Shaping a minibinder against a fungal alcohol dehydrogenase-like protein

Our target was an alcohol dehydrogenase-like C-terminal domain-containing protein from Aspergillaceae, possibly just one domain of it. The site was a mostly helical surface, mixing aromatic side chains with polar and positively charged ones.

Here is the target: MGHCLKPRNVATDAVKTSYHAATRRAKVKPGQVAFLFDLGGLGFNALQIVLYRGARVIASDVRAELLDQGAQFGVPREDIVPAGKSVCDFVRERRLQGRIDTTLDFVGMHQTFQDAQHIIRRGGKLLCVGTLDEQNRVDMKIGIQKRLKIVF

And here is the 93-residue binder we started from: QESFYKKFKKMGDKEIAKLIRNALKKKRKKNGKKSSSKYEEIIEKILELLEKGKEKELIEEINKYFGDFGIESLEDVKDILVLLFFNLLRALQ

Predicted starting complex, target first:
Amino acid sequence: MGHCLKPRNVATDAVKTSYHAATRRAKVKPGQVAFLFDLGGLGFNALQIVLYRGARVIASDVRAELLDQGAQFGVPREDIVPAGKSVCDFVRERRLQGRIDTTLDFVGMHQTFQDAQHIIRRGGKLLCVGTLDEQNRVDMKIGIQKRLKIVF
Amino acid sequence: QESFYKKFKKMGDKEIAKLIRNALKKKRKKNGKKSSSKYEEIIEKILELLEKGKEKELIEEINKYFGDFGIESLEDVKDILVLLFFNLLRALQ
Repeated sequence: MGHCLKPRNVATDAVKTSYHAATRRAKVKPGQVAFLFDLGGLGFNALQIVLYRGARVIASDVRAELLDQGAQFGVPREDIVPAGKSVCDFVRERRLQGRIDTTLDFVGMHQTFQDAQHIIRRGGKLLCVGTLDEQNRVDMKIGIQKRLKIVF
Repeated sequence: QESFYKKFKKMGDKEIAKLIRNALKKKRKKNGKKSSSKYEEIIEKILELLEKGKEKELIEEINKYFGDFGIESLEDVKDILVLLFFNLLRALQ
């Protein structure tokens, strides 16, 4: 009876992590706007769940081919930060300030963490999934002013 | 894209099962159809339970293999099914 078939598929683990990030941790709701950093394996799966749950996705990645993939799988081109474009500039130019409810950062680098803090609305939720950079810092002035919820 | 996600949300169980099964079939042909992995066998079991309307067994099967997802309803199951479908489509590129 102890017939245990444990899937050892790396894709399965990535799917689970992405699902929990988008659902339990970020708690994305229909009608909200989610900003996703990185459309690699984790980010791509989260993108699908966020779109399926009726939220708007705005996406950033340094790799143009992954941005093209995001567009192919449902993110309008106007909601994709062009490769090389500053995230903060994009948000400002598109008048998205105050309209980003949640950021999902699958990179976890200093720059993406900084960008997330600047672009997220007051009271928004900043989710850090890929926290690899020990230099990541919460800007206490921004955190206090915006009453941010930072989730790991 | 956007309309597909809305359409998927409104699909019946048999439509979803057919959609995912067709993508699985194409993936097998692309890979030389040598064998089903254990992962693909798990997906086929899930699709069978979905197609037959066995909601309780379906939820149990998903939680058995994907643990900690906290799946408690058919609506939650559809999150997983949409992920499975698009991961299969990505593999067909």

The structures were computed, and every change in binding reflects a prediction model's assessment of the interface, with nothing measured.

The binder met the site mainly through its first and fifth helices and the loop before the fifth. Each trial added mutations to the best design so far, which I'll call the baseline.

We began with tyrosine 65 to valine, which was predicted to come out level with the baseline. In the binder's fourth helix, the ring had rested on the target's Leu5 and Pro7, while valine only grazed Thr12. Those ring contacts seemed dispensable, but the baseline stayed.

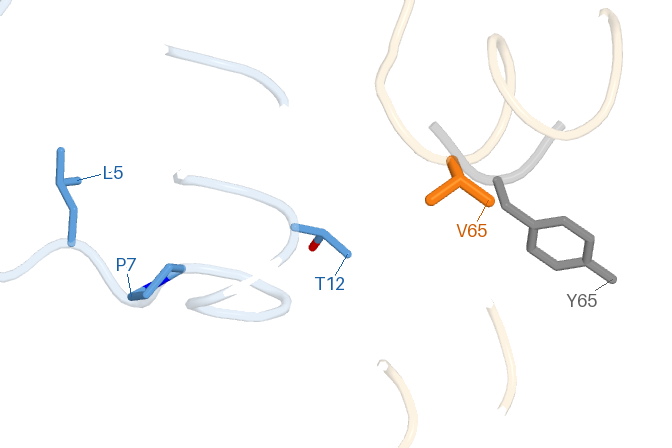
Tyrosine 65 to valine near the target's Leu5, Pro7 and Thr12, with the old side chain gray, the new one orange and target residues blue. These views use one predicted model apiece and draw its polar contacts as dashes; the discussion ignores those that don't recur across predictions.

In the variant with phenylalanine 69 to alanine and leucine 83 to glycine, modelled binding was weaker. In the loop, alanine kept the target's Tyr19 but lost Val15, Lys16, His20 and Arg24. In the fifth helix, glycine gave up leucine's packing on Asn45, Gln48 and Ile49. Either loss of bulk could have been responsible.

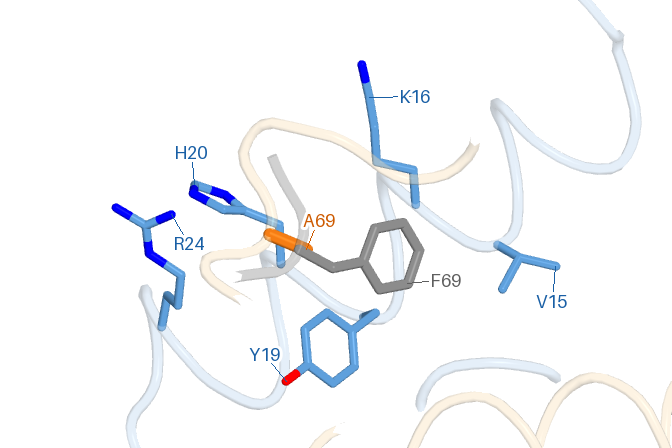
Phenylalanine 69 to alanine, with the target's Val15, Lys16, Tyr19, His20 and Arg24.

Following aspartate 68 to glycine and aspartate 76 to glutamate, predicted affinity increased. The loop surrendered a salt bridge to the target's Lys16 and a backbone hydrogen bond to Arg24. In the fifth helix, though, the longer glutamate formed a salt bridge with Arg24, which aspartate had not. Extra reach or a more flexible loop may have helped, and both mutations entered the baseline.

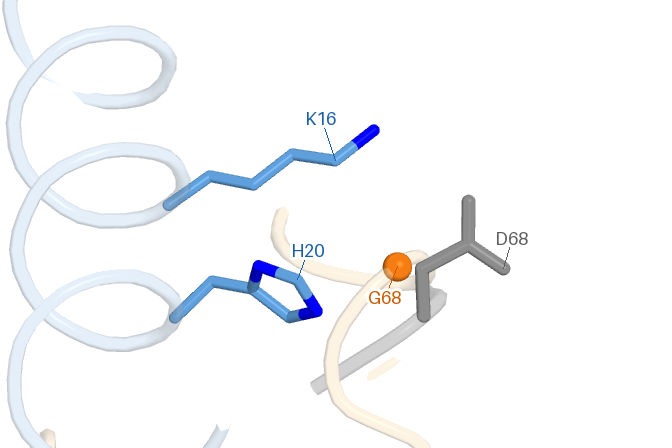
Aspartate 68 to glycine, with the target's Lys16 and His20.

Phenylalanine 69 to isoleucine was expected to finish ahead of that baseline. The ring had been lying against the target's Tyr19 and His20. Isoleucine packed on Lys16 and Tyr19 and hydrogen-bonded to His20 through its backbone, while the binder's Gly67 gained a backbone bond to Lys16. A branched side chain, smaller than the ring but fuller than alanine, perhaps seated the loop better. We kept it.

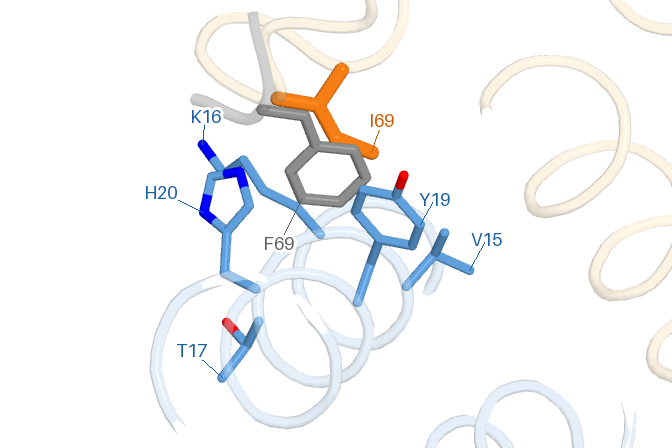
Phenylalanine 69 to isoleucine, with the target's Lys16, Tyr19 and His20.

With leucine 83 to phenylalanine and asparagine 87 to lysine, the computed bond with the target was far weaker. The ring contacted the target's Val15 and Asn45, abandoning Gln48 and Ile49, and lysine lost asparagine's hydrogen bond to Asn45. This stretch of the fifth helix may have had little room for larger residues.

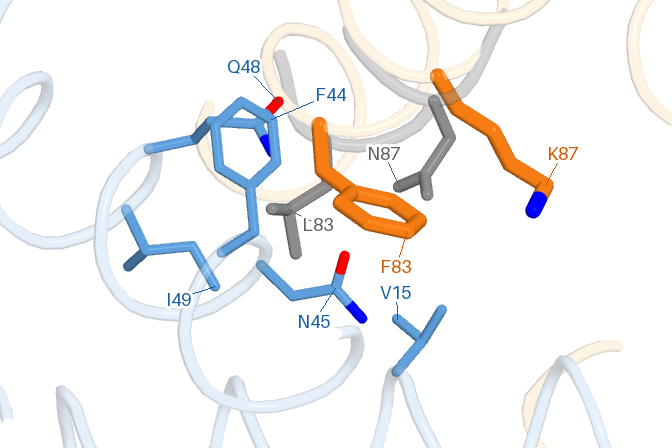
Leucine 83 to phenylalanine and asparagine 87 to lysine, with the target's Val15, Asn45, Gln48 and Ile49.

After glutamate 76 to leucine and arginine 90 to leucine, predicted affinity fell. Position 76 lost its hydrogen bond to the target's Tyr19 and its salt bridge to Arg24. Late in the same helix, Leu90 packed on Phe44, Gln69 and Phe73, but lacked arginine's hydrogen bonds to Gln69 and the Leu39 backbone. Nonpolar packing apparently could not replace these polar links.

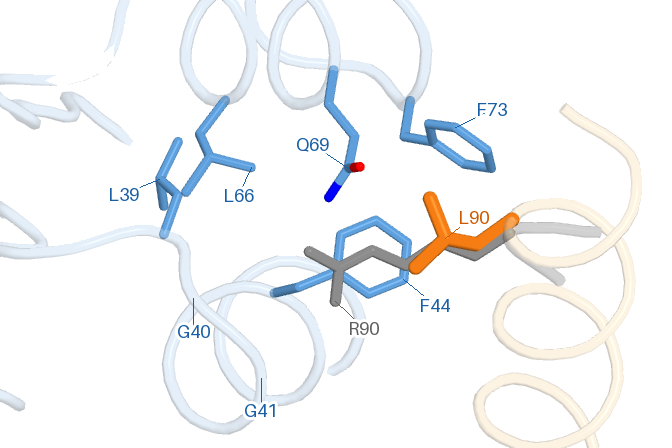
Arginine 90 to leucine, with the target's Leu39, Phe44, Gln69 and Phe73.

Lysine 78 to phenylalanine, in the fifth helix, was predicted to fall behind the baseline. Both side chains packed on the target's Tyr52, so the contacts did not explain the drop.

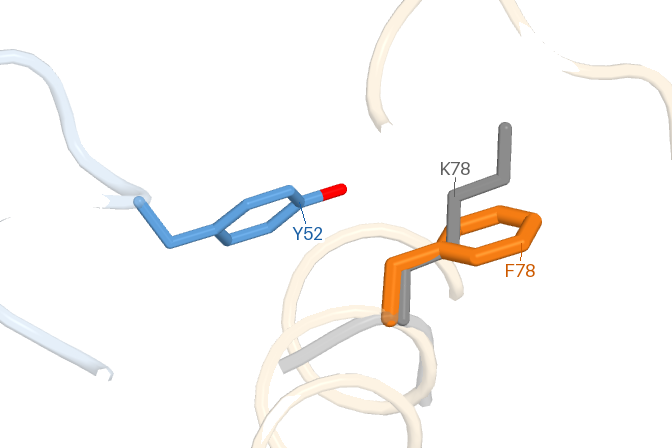
Lysine 78 to phenylalanine, with the target's Tyr52.

In the variant with isoleucine 71 to proline and glutamine 93 to glutamate, modelled binding was much weaker. Proline largely withdrew from the target's Tyr19, and the loop lost its contacts with Thr12 and Val15, perhaps because proline constrains the backbone. At the binder's tip, glutamate kept the hydrogen bond to Gln72 but no longer packed on Phe73.

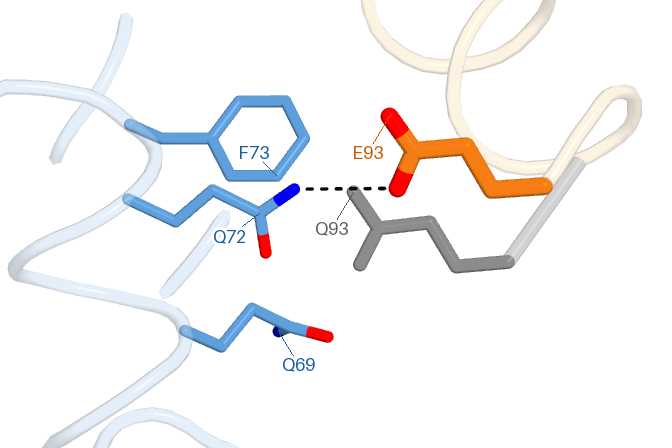
Glutamine 93 to glutamate, with the target's Gln69, Gln72 and Phe73.

Following glutamate 76 to serine and valine 82 to tryptophan, computed affinity was roughly maintained. Serine kept the hydrogen bond to the target's Tyr19 but lost the Arg24 salt bridge. Tryptophan, in the same helix, retained valine's contact with Tyr52 and added packing and a hydrogen bond to Gln48. Gains and losses may have cancelled, and neither mutation was kept.

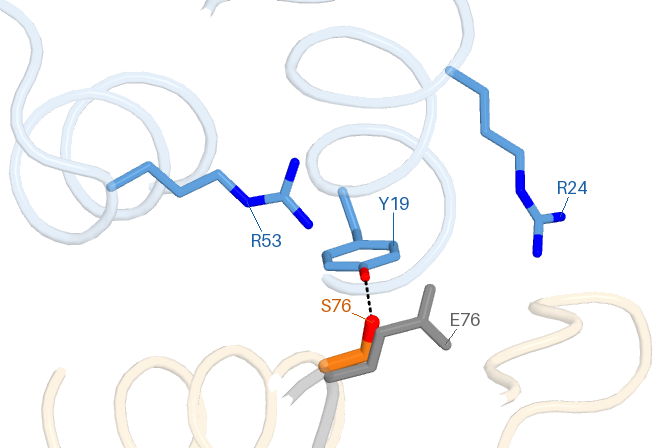
Glutamate 76 to serine, with the target's Tyr19, Arg24 and Arg53.

Phenylalanine 66 to serine with aspartate 79 to valine was expected to trail the baseline. In the loop, serine only brushed the target's Thr12 and Val15, where the ring had packed. In the fifth helix, valine added contact with Ile49 but forfeited the Tyr19 hydrogen bond and the Arg53 salt bridge. Either change might have been costly.

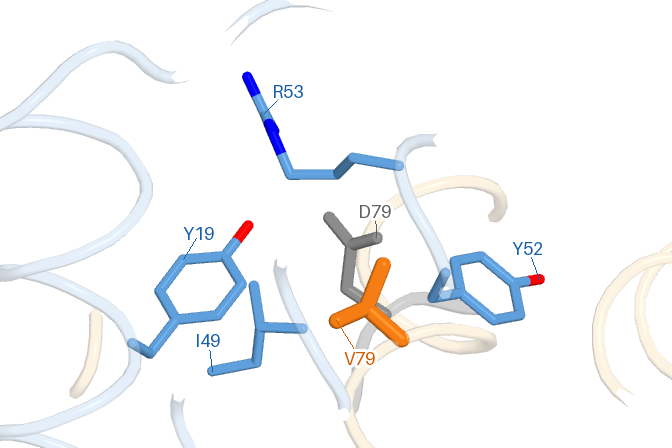
Aspartate 79 to valine, with the target's Tyr19, Ile49, Tyr52 and Arg53.

With aspartate 79 to tryptophan and isoleucine 80 to valine, the predicted bond was far weaker. Tryptophan spread over the target's Tyr19, Thr23, Tyr52 and Arg53, but again without aspartate's polar links, and the shorter Val80 lost hold of Tyr19. Both replacements at 79 suggested that the carboxylate mattered, though neither was tried alone.

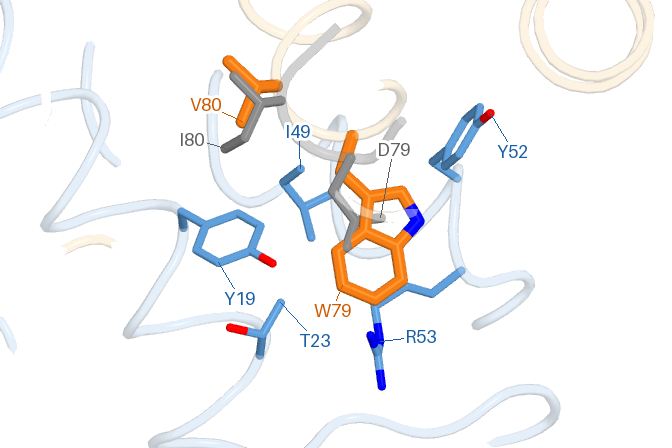
Aspartate 79 to tryptophan and isoleucine 80 to valine, with the target's Tyr19, Thr23, Tyr52 and Arg53.

After lysine 9 to leucine and arginine 90 to glutamine, modelled affinity dropped sharply. In the first helix, leucine still touched the target's Tyr52 but could not donate lysine's hydrogen bond to its backbone. Glutamine held on to Phe44 and Gln69 but lost the bond to the Leu39 backbone. Both positions may have needed a long hydrogen-bond donor.

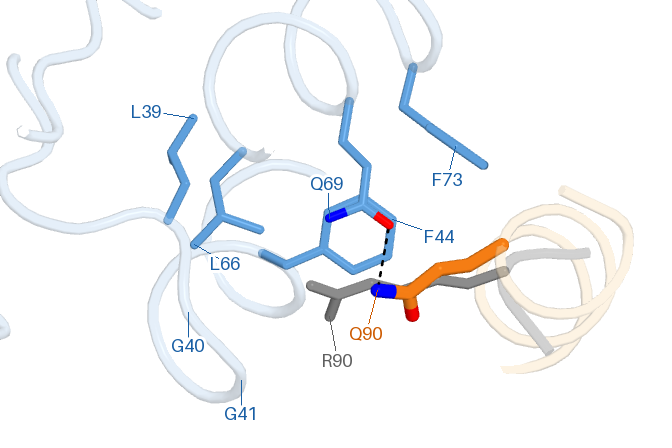
Arginine 90 to glutamine, with the target's Leu39, Phe44 and Gln69.

Tyrosine 5 to lysine with arginine 90 to glutamate was predicted to land far behind. In the first helix, lysine reproduced tyrosine's contacts with the target's Gln48, Leu51, Tyr52 and Phe73. Glutamate gained a salt bridge to Arg8 but lost the hydrogen bonds to Leu39 and Gln69. That pointed toward position 90, without isolating it.

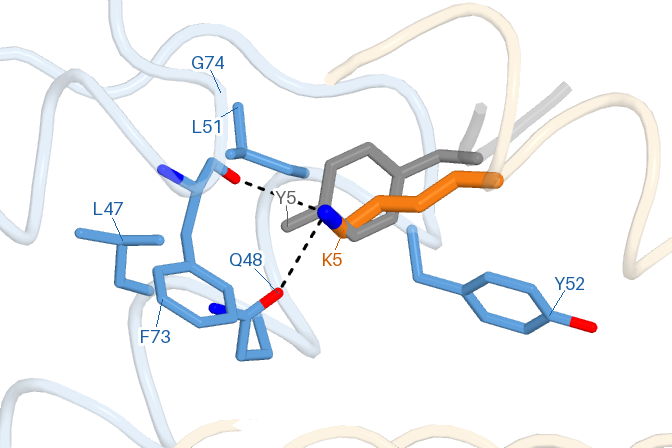
Tyrosine 5 to lysine, with the target's Gln48, Leu51, Tyr52 and Phe73.

In the variant with tyrosine 5 to arginine and phenylalanine 66 to tyrosine, computed binding was stronger. Arginine preserved the hydrogen bonds to the target's Gln48 and Phe73 backbone, along with packing on Leu51 and Tyr52. The new tyrosine sat on Thr12 and Val15, as phenylalanine had. These similar contacts left the gain unexplained, and the pair joined the baseline.

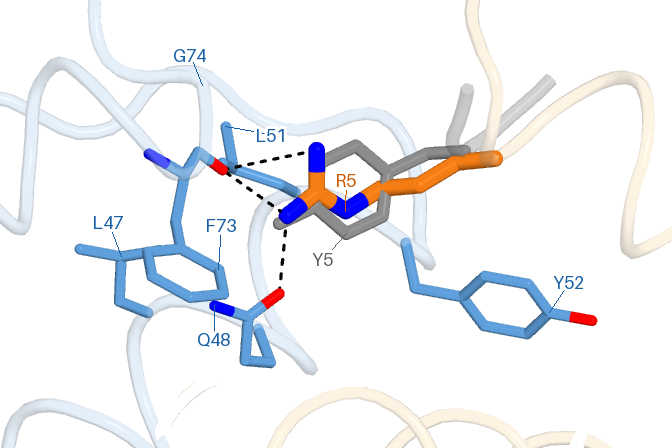
Tyrosine 5 to arginine, with the target's Gln48, Leu51, Tyr52 and Phe73.

Following lysine 38 to glutamate and phenylalanine 86 to methionine, predicted affinity held about steady. In the third helix, glutamate removed a positive charge near the target's Arg8 but made no lasting contact. In the fifth, methionine covered Phe44, Gln48 and Phe73 as the ring had, suggesting that nonpolar bulk sufficed. The baseline stayed.

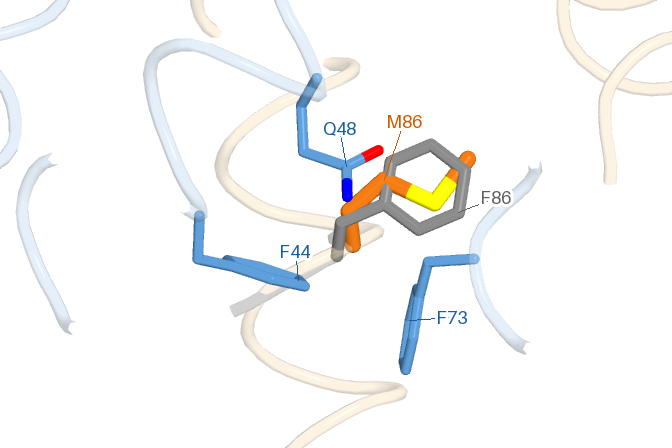
Phenylalanine 86 to methionine, with the target's Phe44, Gln48 and Phe73.

Lysine 9 to phenylalanine was expected to come out behind. Like leucine earlier, the ring packed on the target's Tyr52 without bonding to its backbone. With this mutation standing alone, the case for lysine's hydrogen bond grew firmer.

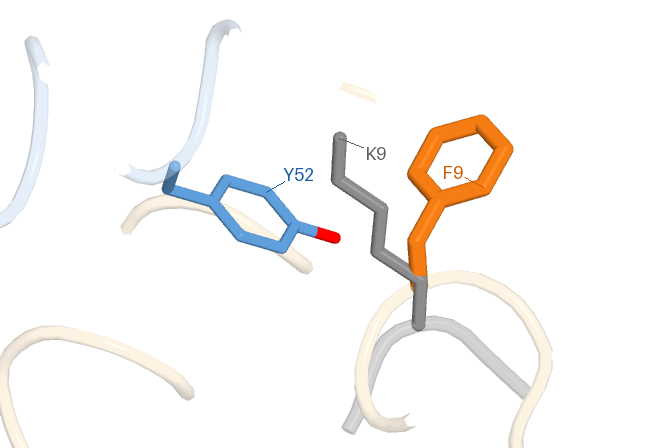
Lysine 9 to phenylalanine, with the target's Tyr52.

With glycine 67 to tyrosine, the modelled bond was weaker. The ring scarcely reached the target's Lys6 and Lys16, and the loop lost its backbone hydrogen bonds to Lys16 and His20. Glycine probably allowed a shape that tyrosine disturbed.

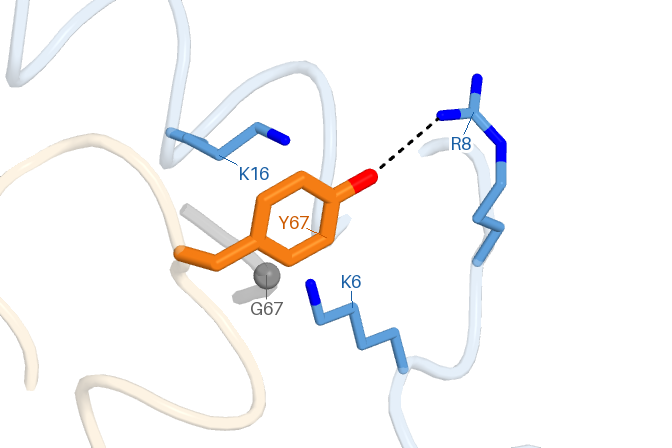
Glycine 67 to tyrosine, with the target's Lys6, Arg8 and Lys16.

The best design therefore carried Arg5, Tyr66, Gly68, Ile69 and Glu76. It had a confidently modelled interface and was predicted to bind far better than the start.

Here is its sequence: QESFRKKFKKMGDKEIAKLIRNALKKKRKKNGKKSSSKYEEIIEKILELLEKGKEKELIEEINKYYGGIGIESLEEVKDILVLLFFNLLRALQ

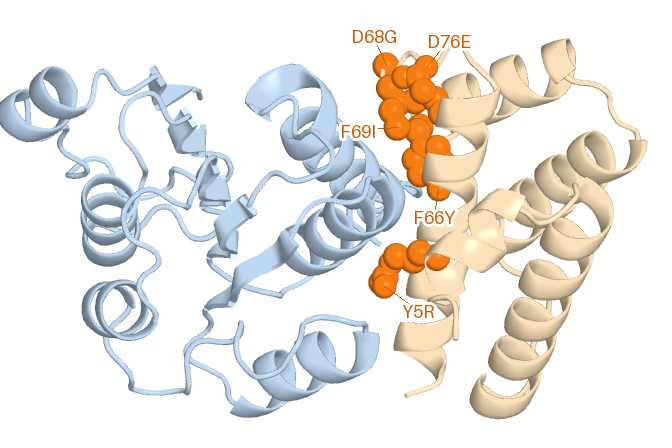
The final complex, with the target pale blue, the binder pale orange and side chains that differ from the start as orange spheres.

So what did this target want? Around its Tyr52, the predictions favored hydrogen-bond donors: lysine at binder position 9, and arginine at 5, adopted together with tyrosine at 66. Along its Thr12 to Arg24 stretch, they favored a loop with an aromatic at 66, glycines at 67 and 68, and isoleucine at 69.

In the binder's fifth helix, they favored acids at 76 and 79, facing the target's Tyr19, Arg24 and Arg53, although serine at 76 was tolerated alongside tryptophan at 82. Further along, they favored isoleucine at 80, leucine at 83, asparagine at 87, a large nonpolar residue at 86, and arginine at 90 against the target's Phe44 and Gln69.

They disfavored aromatics at binder positions 9, 67 and 78 and, on the less certain evidence of paired mutations, proline at 71, resizing 83, or replacing Asp79 or Arg90. Above all, they discouraged trading a well-placed polar bond for nonpolar bulk.